Side-chain substitutions in an antibody against a bacterial methyltransferase domain

The target was a bacterial methylated-DNA-[protein]-cysteine S-methyltransferase DNA binding domain-containing protein, with this sequence: MSKKQEVLEYLQTIPKGKVTTYKNIAKIFGIHPRAVAMYMKHNKFPDKYPCYKVVAHNGNLSGYNTEKGVSEKIERLRNDGIEVSDGKIDEKYII

The starting binder was an antibody Fv: VH: QVQLVQSGAEVKKPGASVKVSCKASGYTFTDAYMNWVRQAPGQGLEWMGDIDPEDGDTQYDKKFQGRVTMTRDTSISTAYMELSRLRSDDTAVYYCARIPLKPGYNYDTAVWGQGTTVTVSS VL: DIQMTQSPSFLSASVGDRVTITCRASQGVDDLLAWYQQKPEKAPKRLIYAISNLESGVPSRFSGSGSGTEFTLTISSLQPEDFATYYCQQGLSKTYTFGQGTKLEIK

Computed backbone of the complex, before any changes:
């Protein structure tokens, strides 16, 4: 199983109402945080592998400079019961 | 325009330290990792490490672990690389380079500083 | 660490030639593979990221391919400005690594 596939499957373990960070995943899998970011960007099955649940360690949703990309991420987070304010998530949601 | 401007050339003796600066402009400094890469005369590129400017978190190549320190000052959008206990084989051009935005959405081109020549000689 | 080995180390070719440069990783790097061009006395310039995606402004004669551990950079018809040194770079591990470089010279 490739490292990408292991990371994508890990996303399925994140509880409802919680998110994790690129740096936390990178630590778990012994890879660079940018590699995690590329796996999220190239995730072709976002309904199966919930990449919307991966945020910057400060809660920032940034990395999306397009309105459509960030807007969809926010919508999915809110549907999961997570509050989003000004492109940011409170640390209480971050595992 | 995105720009990385590095400090000037340095001549050092073995055993000394050097600190190279890299001032960023034209983008939000904390949105991308800052990388340091060196190149000895006639040789290939050698990645030394990177820093996340937002929190100061670093990754170093094992070859430099214990001799390199990467820092930044976000108030002046400047990254620093300090290499200690210099040897003659540390003679190289040292580059800073911005990798596209963290996390995940990479439409920016990679941008490199102009390079800083460090010469280590007796 | 993931070792990156380029082949050949240097290559002599004429304007108009088709050129391929190979990069082999010591272990799988998924699609986290980039190609850089460096001209003498200049900083490197990224040409390709994620195996095959051209950076903005890079001519379409450049292309990348490969998977897993084996990757190629192809220049379909060399131009005078393409004589340079080319490096591959993996971006998977905690520490990045470059290949040793391929110097492309005028025949």
């Amino acid at each position: 199983m490739s490292k990408k596939q292991e990371v994508l499957e890990y996303l399925q373990t994140i509880p409802k109402g919680k998110v994790t960070t690129y740096k936390n995943i990178a630590k778990i899998f012994g890879i660079h945080p940018r590699a995690v970011a590329m796996y999220m960007k190239h995730n072709k099955f976002p309904d199966k592998y919930p990449c919307y649940k991966v945020v910057a360690h400060n809660g920032n949703l940034s990395g999306y400079n397009t309105e459509k990309g960030v807007s969809e991420k926010i919508e999915r987070l809110r549907n999961d019961g997570i509050e989003v304010s000004d492109g940011k998530i409170d640390e209480k949601y971050i595992i | 325009q995105v720009q990385l401007v590095q400090s000037g050339a340095e001549v050092k003796k073995p055993g000394a330290s050097v600190k190279v600066s890299c001032k960023a402009s034209g983008y939000t400094f904390t949105d991308a990792y800052m990388n340091w890469v060196r190149q000895a005369p006639g040789q290939g590129l050698e990645w030394m490490g990177d820093i996340d400017p937002e929190d100061g978190d670093t990754q170093y190549d094992k070859k430099f672990q214990g001799r390199v320190t990467m820092t930044r000052d976000t108030s002046i959008s400047t990254a620093y690389m300090e290499l200690s206990r210099l040897r003659s084989d540390d003679t190289a051009v040292y580059y800073c380079a911005r990798i596209p935005l963290k996390p995940g959405y990479n439409y920016d081109t990679a941008v490199w500083g102009q390079g800083t020549t460090v010469t280590v000689s007796s | 660490d993931i070792q990156m080995t380029q082949s050949p180390s240097f290559l002599s070719a004429s304007v108009g030639d088709r050129v391929t440069i190979t990069c082999r990783a010591s272990q799988g790097v998924d699609d986290l593979l980039a190609w850089y061009q460096q001209k003498p006395e200049k900083a490197p310039k990224r040409l390709i990221y994620a195996i095959s995606n051209l950076e903005s402004g890079v001519p379409s004669r450049f292309s990348g391919s490969g998977s897993g551990t084996e990757f190629t950079l192809t220049i379909s018809s060399l131009q005078p400005e393409d004589f340079a040194t080319y490096y591959c770079q993996q971006g998977l591990s905690k520490t990045y690594t470059f290949g040793q470089g391929t110097k492309l010279e005028i025949k």

The structures and binding effects described here were predicted by computation, not measured. Binder residues carry H: or L: for the heavy or light chain, numbered sequentially along each, and target residues have no prefix.

At the starting site, H:Asp52, H:Asp55 and H:Asp57 formed salt bridges with Lys23. Both chains met His32, and the light chain lay against Gly30, Ile31 and the helix bearing Ala35, Met38 and Tyr39. Each variant was built from, and compared with, the best design so far, called the working design.

The first variant, H:Tyr107→Ala, removed a ring that only grazed Lys41. Binding was expected to stay about the same, and the tyrosine was retained. Alanine also grazed Lys41, suggesting that the ring contributed little.

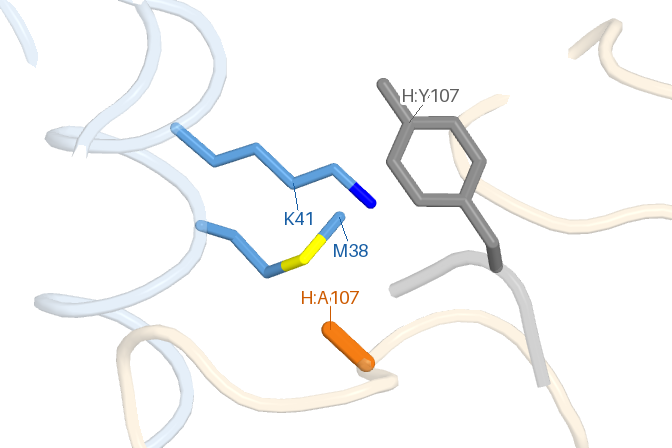
H:Tyr107→Ala is shown near Met38 and Lys41, with the old side chain gray, the new one orange and target residues blue. Here and below, any dashes link polar atoms that lie close in one sampled model; only those that persist from model to model count as bonds in the text.

H:Asp52→Glu and H:Asp55→Gln altered two partners of Lys23, the second of which also hydrogen-bonded to His57. The variant was expected to be a much weaker binder and was discarded. It could not be placed reliably on the target. Lengthening one acid while neutralizing another may have spoiled the charge pairing.

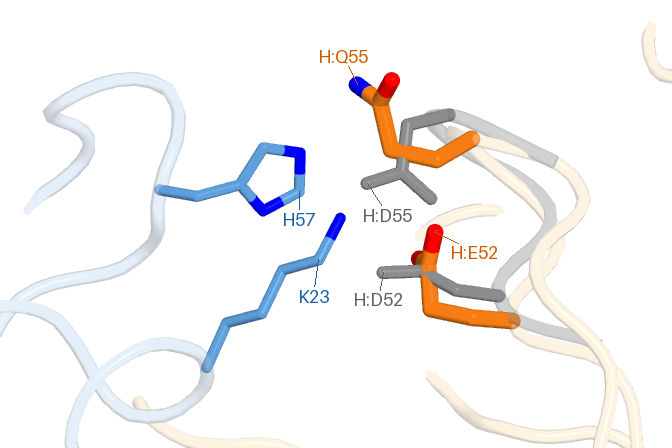
H:Asp52→Glu and H:Asp55→Gln are shown with Lys23 and His57.

Next came H:Gly104→Phe and L:Lys94→Pro. The glycine brushed Ala37, while the lysine rested against Gly30 and Ile31. The pair was expected to help and entered the working design. Proline kept the lysine's partners, and phenylalanine packed against Lys41, Gly63, Tyr64 and Asn65, although H:Tyr105 lost its packing on Gly63. The ring probably covered surface that glycine could not reach, but neither substitution was tested alone.

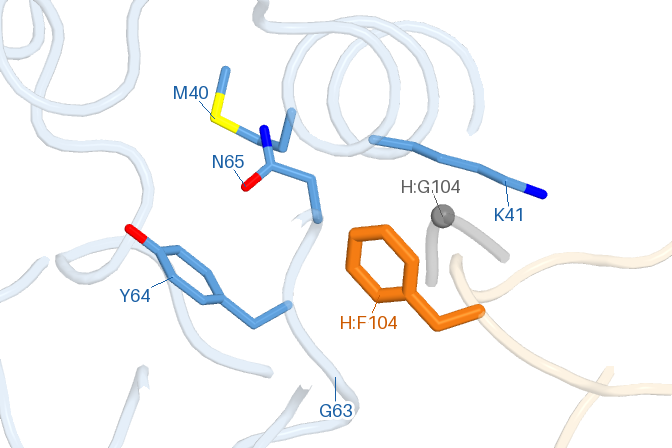
H:Gly104→Phe is shown among Met40, Lys41, Gly63, Tyr64 and Asn65.

H:Tyr33→Val and H:Asp57→Trp replaced a ring lying against His32 and an acid paired with Lys23. Together they were expected to hurt greatly, and neither was kept. No dependable bound structure emerged. Lost aromatic packing, lost charge or the bulk of tryptophan could each have been responsible.

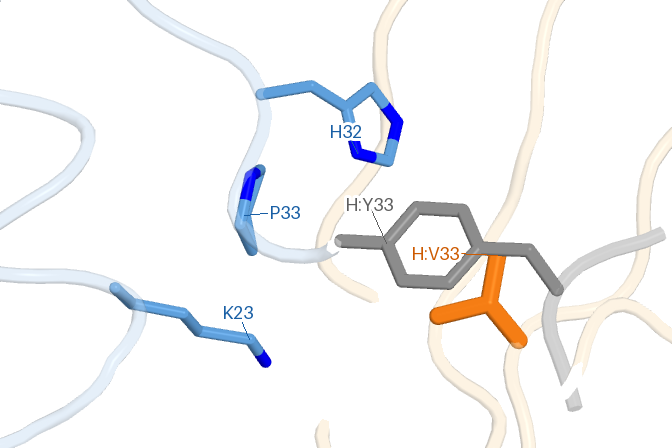
H:Tyr33→Val is shown with Lys23, His32 and Pro33.

L:Asp30→Leu changed a residue that hydrogen-bonded to the Lys4 backbone and to Tyr39, against which it also packed. This substitution alone was expected to give a far weaker binder and was rejected. The binding orientation was uncertain, but a leucine side chain can make neither hydrogen bond, a likely source of the loss.

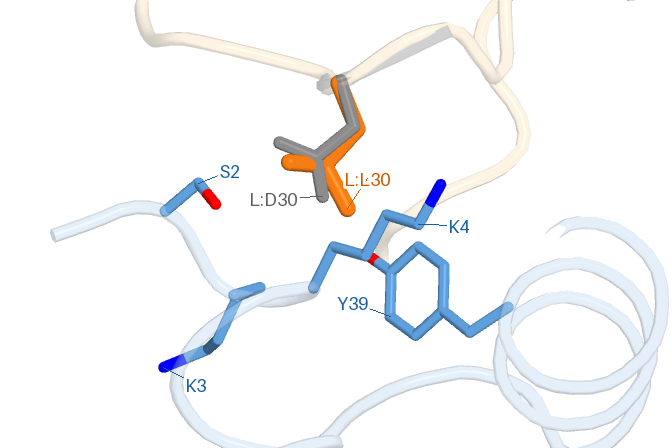
L:Asp30→Leu is overlaid on the earlier complex beside Ser2, Lys3, Lys4 and Tyr39.

Another variant combined L:Asp30→Leu with H:Lys102→Ser, at a position lacking any stable target contact. It too was expected to bind much more weakly and was dropped. The binder shifted, with leucine against Met38 and Tyr39 and serine just reaching Ala37. Salt bridges formed to Arg34 and Lys41, while one to Lys23 and light-chain packing on Ile31 and Ala35 disappeared. The new contacts apparently could not make up for those lost.

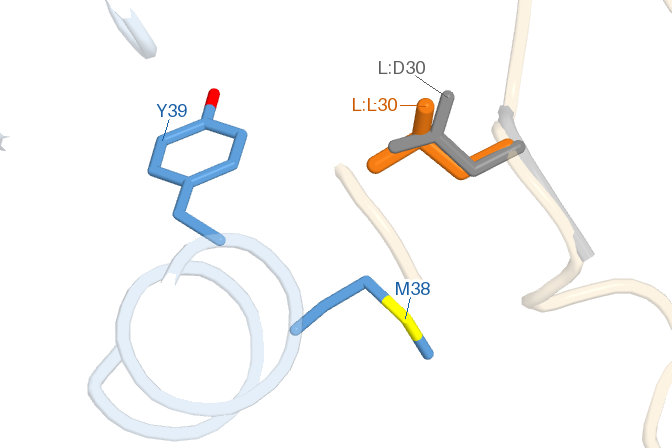
L:Asp30→Leu is shown with Met38 and Tyr39.

L:Asp30→Pro replaced the same hydrogen-bonding acid, alongside L:Ser93→Ala, where serine lightly touched Ile31 and His32. A much weaker binder was expected, so the working design stood. Proline made no lasting contact, and alanine skimmed His32. L:Asp31 and L:Tyr49 gained packing on the helix, but L:Arg46 approached the similarly charged Arg34. Losing the aspartate's hydrogen bonds was again a plausible cause.

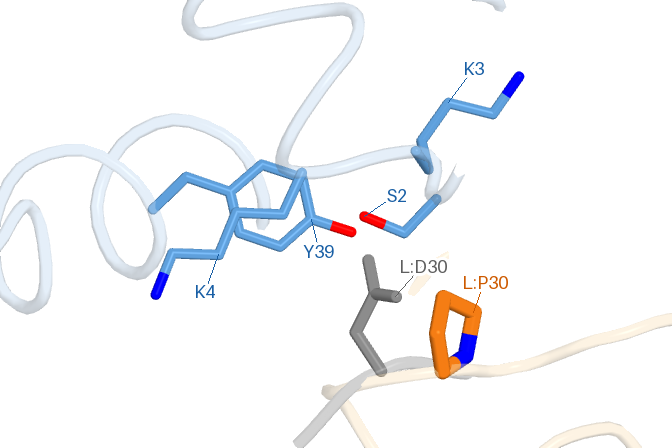
L:Asp30→Pro is shown with Ser2, Lys3, Lys4 and Tyr39.

H:Lys102→Phe put a ring in place of the lysine that had no steady partner. The result was expected to be a stronger binder and became the working design. Phenylalanine packed against Ala37, Met38 and Lys41, H:Phe104 traded Gly63 for Ala37, and H:Asp31 gained a backbone hydrogen bond with Arg34. Added nonpolar contact along the helix probably explained the gain.

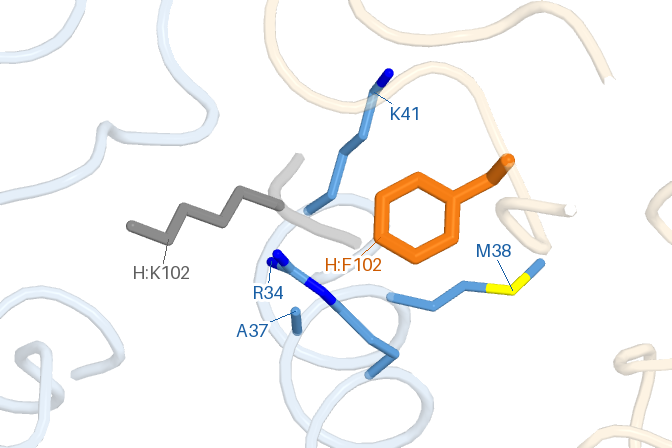
H:Lys102→Phe is shown with Arg34, Ala37, Met38 and Lys41.

In H:Leu101→Lys with L:Val29→Ile, the old leucine had only brushed Ala35, and the valine had no persistent target contact. The combination was expected to help, and both were carried forward. Lysine merely grazed Arg34 and Ala37, and isoleucine remained uninvolved. Arg34, however, exchanged contacts with H:Asp31 and H:Tyr33 for packing with H:Ile99 and a backbone hydrogen bond with H:Pro100. H:Phe102 reached Tyr22, and H:Asp57 lost its salt bridge. The benefit may have been indirect, through repositioning of the third heavy-chain loop, and could not be assigned to either substitution.

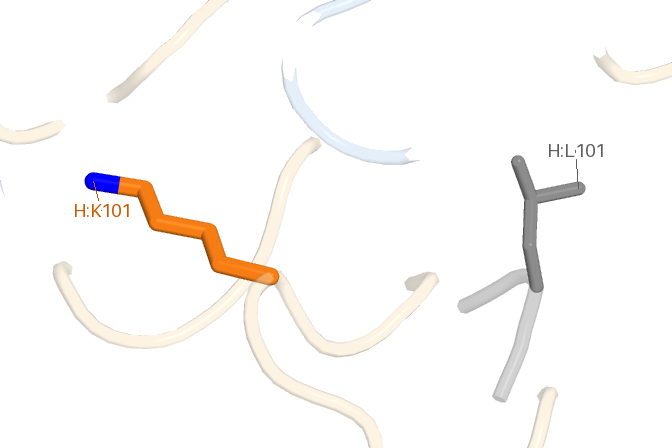
H:Leu101→Lys is shown with no target residue near enough to draw.

L:Asp30→Glu and L:Tyr96→Asp lengthened the acid bonded to Lys4 and Tyr39 and removed a ring from beside His32. They were expected to hurt severely and were set aside. Glutamate preserved the hydrogen bonds and added one to the Lys3 backbone. L:Asp96 paired with Arg34, which lost its salt bridge to H:Asp108. That exchange and the missing ring made L:Asp96 the likelier cause, although glutamate could not be cleared.

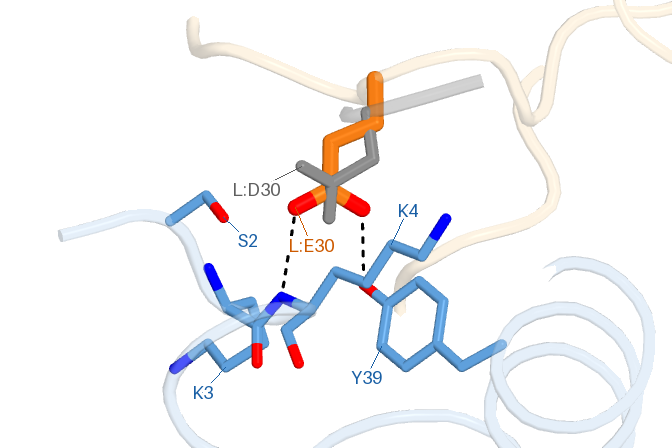
L:Asp30→Glu is shown with Ser2, Lys3, Lys4 and Tyr39.

L:Leu32→Phe and L:Tyr49→Asn changed a leucine packed against Ala35, Met38 and Tyr39 and a framework tyrosine at the edge of Met38. Little change in binding was expected, and the pair was not adopted. Phenylalanine kept the leucine's partners, while asparagine made no stable contact. Hydrogen bonds from L:Asp30 to Lys4 and L:Asp31 to His42 vanished, perhaps offset by the return of the H:Asp57 salt bridge.

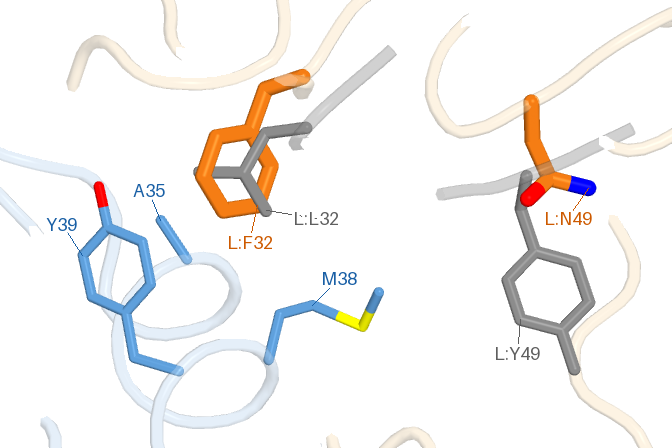
L:Leu32→Phe and L:Tyr49→Asn are shown with Ala35, Met38 and Tyr39.

H:Asp57→Ile removed an acid that by then only skimmed Lys23. Its expected effect was about neutral, and the aspartate stayed. Isoleucine found no steady partner, which suggested that H:Asp52 and H:Asp55 were enough to hold the lysine.

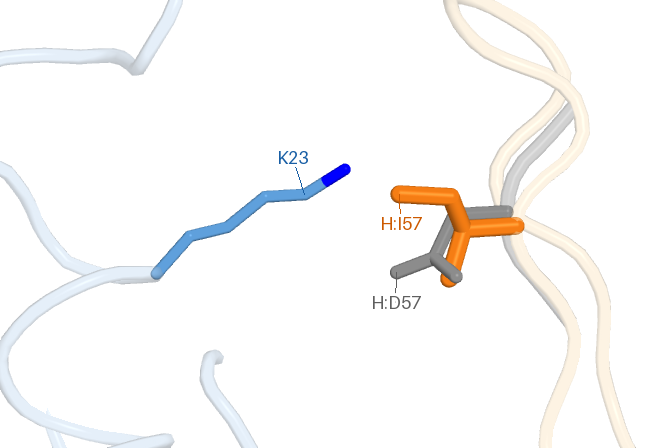
H:Asp57→Ile is shown with Lys23.

L:Asp30→Tyr placed a large polar ring where the acid bonded to Tyr39 and the Lys4 backbone. The variant was expected to be a weaker binder and was not kept. Tyrosine packed against both residues and hydrogen-bonded to Lys4, but did not reproduce the original bonds. Those seemed to matter more than the extra packing, even with H:Asp57 regaining Lys23 and H:Phe104 reaching Asn65.

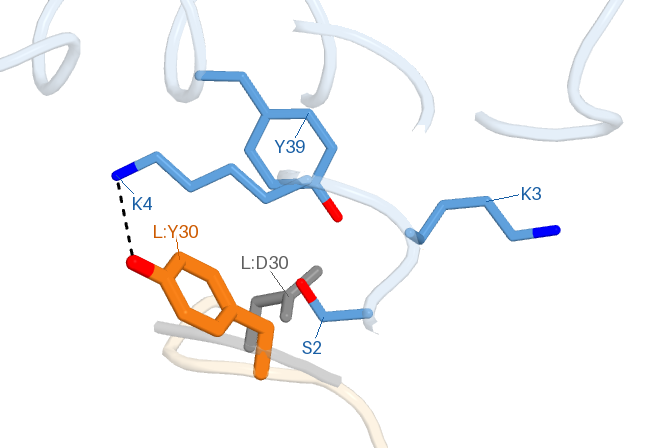
L:Asp30→Tyr is shown with Ser2, Lys3, Lys4 and Tyr39.

L:Asp30→Tyr was then paired with H:Pro100→Trp, at a residue whose backbone bonded to Arg34. This combination was expected to hurt greatly and was rejected. Tryptophan kept the backbone bond, but tyrosine packed without hydrogen bonding, and H:Pro103 left Ala37. Contacts gained at Lys23 and His57 evidently did not compensate. Replacing the rigid proline may have disturbed its loop, adding to the cost of losing the aspartate.

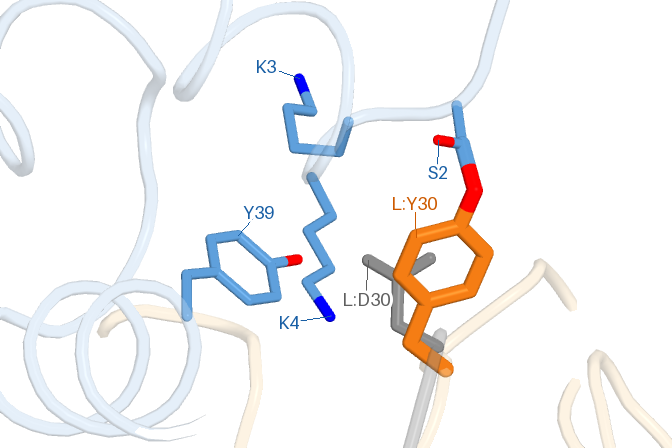
L:Asp30→Tyr in the paired variant is shown beside Ser2, Lys3, Lys4 and Tyr39.

H:Tyr105→Trp and L:Gly91→Met enlarged two residues with marginal contacts, the tyrosine near Ser62, Gly63 and Val70 and the glycine near His32 and Ala35. The variant was expected to bind about as well as the working design, which was retained. Tryptophan only brushed Asn65 and Thr66, as methionine did Arg34 and Ala35. H:Asp57 regained its salt bridge, while H:Phe102 lost Ala56. Bulk without close packing appeared to offer little.

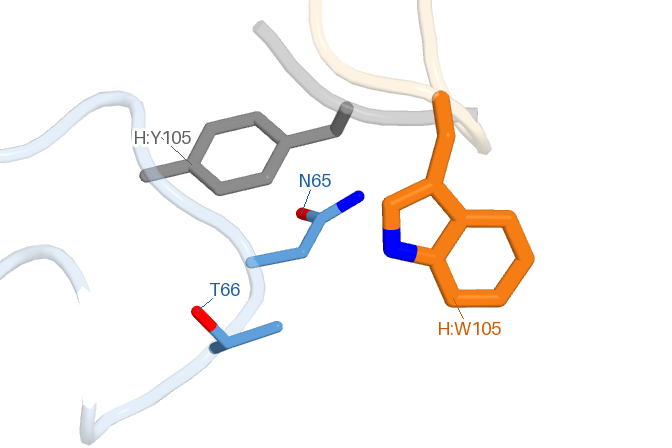
H:Tyr105→Trp is shown with Asn65 and Thr66.

H:Tyr105→Glu changed the same peripheral tyrosine, and L:Tyr96→Phe removed the hydroxyl from a ring lying against His32. The pair was expected neither to help nor to hurt appreciably and was left out. Glutamate had no lasting contact, and phenylalanine still packed against His32, suggesting that the ring there mattered more than its hydroxyl.

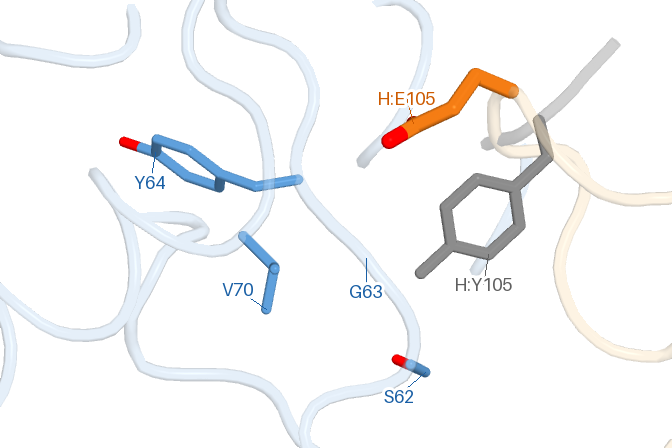
H:Tyr105→Glu is shown with Ser62, Gly63, Tyr64 and Val70.

The best design overall carried H:Leu101→Lys, H:Lys102→Phe, H:Gly104→Phe, L:Val29→Ile and L:Lys94→Pro. It was expected to be a much stronger binder than the starting antibody, and its interface was modelled with confidence.

Its sequence was: VH: QVQLVQSGAEVKKPGASVKVSCKASGYTFTDAYMNWVRQAPGQGLEWMGDIDPEDGDTQYDKKFQGRVTMTRDTSISTAYMELSRLRSDDTAVYYCARIPKFPFYNYDTAVWGQGTTVTVSS VL: DIQMTQSPSFLSASVGDRVTITCRASQGIDDLLAWYQQKPEKAPKRLIYAISNLESGVPSRFSGSGSGTEFTLTISSLQPEDFATYYCQQGLSPTYTFGQGTKLEIK

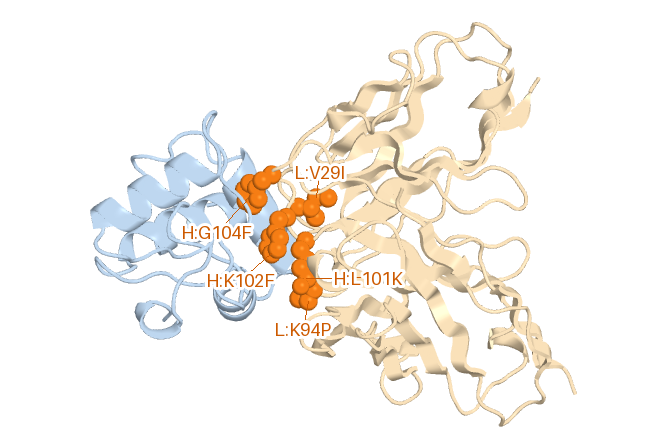
The whole final complex is shown with the target pale blue, the binder pale orange and side chains that differ from the start as orange spheres.

For this target, the predictions favored aromatic side chains in the third heavy-chain loop, where they could pack closely. In the final model H:Phe102 lay against Tyr22, Ala56 and Ser62, and H:Phe104 against Tyr22, Met40, Lys41, Gly63 and Tyr64. Nonpolar H:Pro103 and L:Leu32 covered the helix around Met38, while H:Ile99, H:Pro100 and H:Asp108 held Arg34. The predictions also favored keeping L:Asp30 for hydrogen bonds to Tyr39 and the Lys4 backbone, the short acids H:Asp52 and H:Asp55 for Lys23, and the rings of H:Tyr33 and L:Tyr96 beside His32, although the evidence for those last four came only from paired substitutions.

They disfavored leucine, proline or tyrosine in place of L:Asp30 and, less certainly, an acid in place of L:Tyr96 or tryptophan in place of H:Pro100. The peripheral H:Asp57, H:Tyr105 and H:Tyr107 could be replaced with little expected cost, but no replacement tried there brought a predicted gain.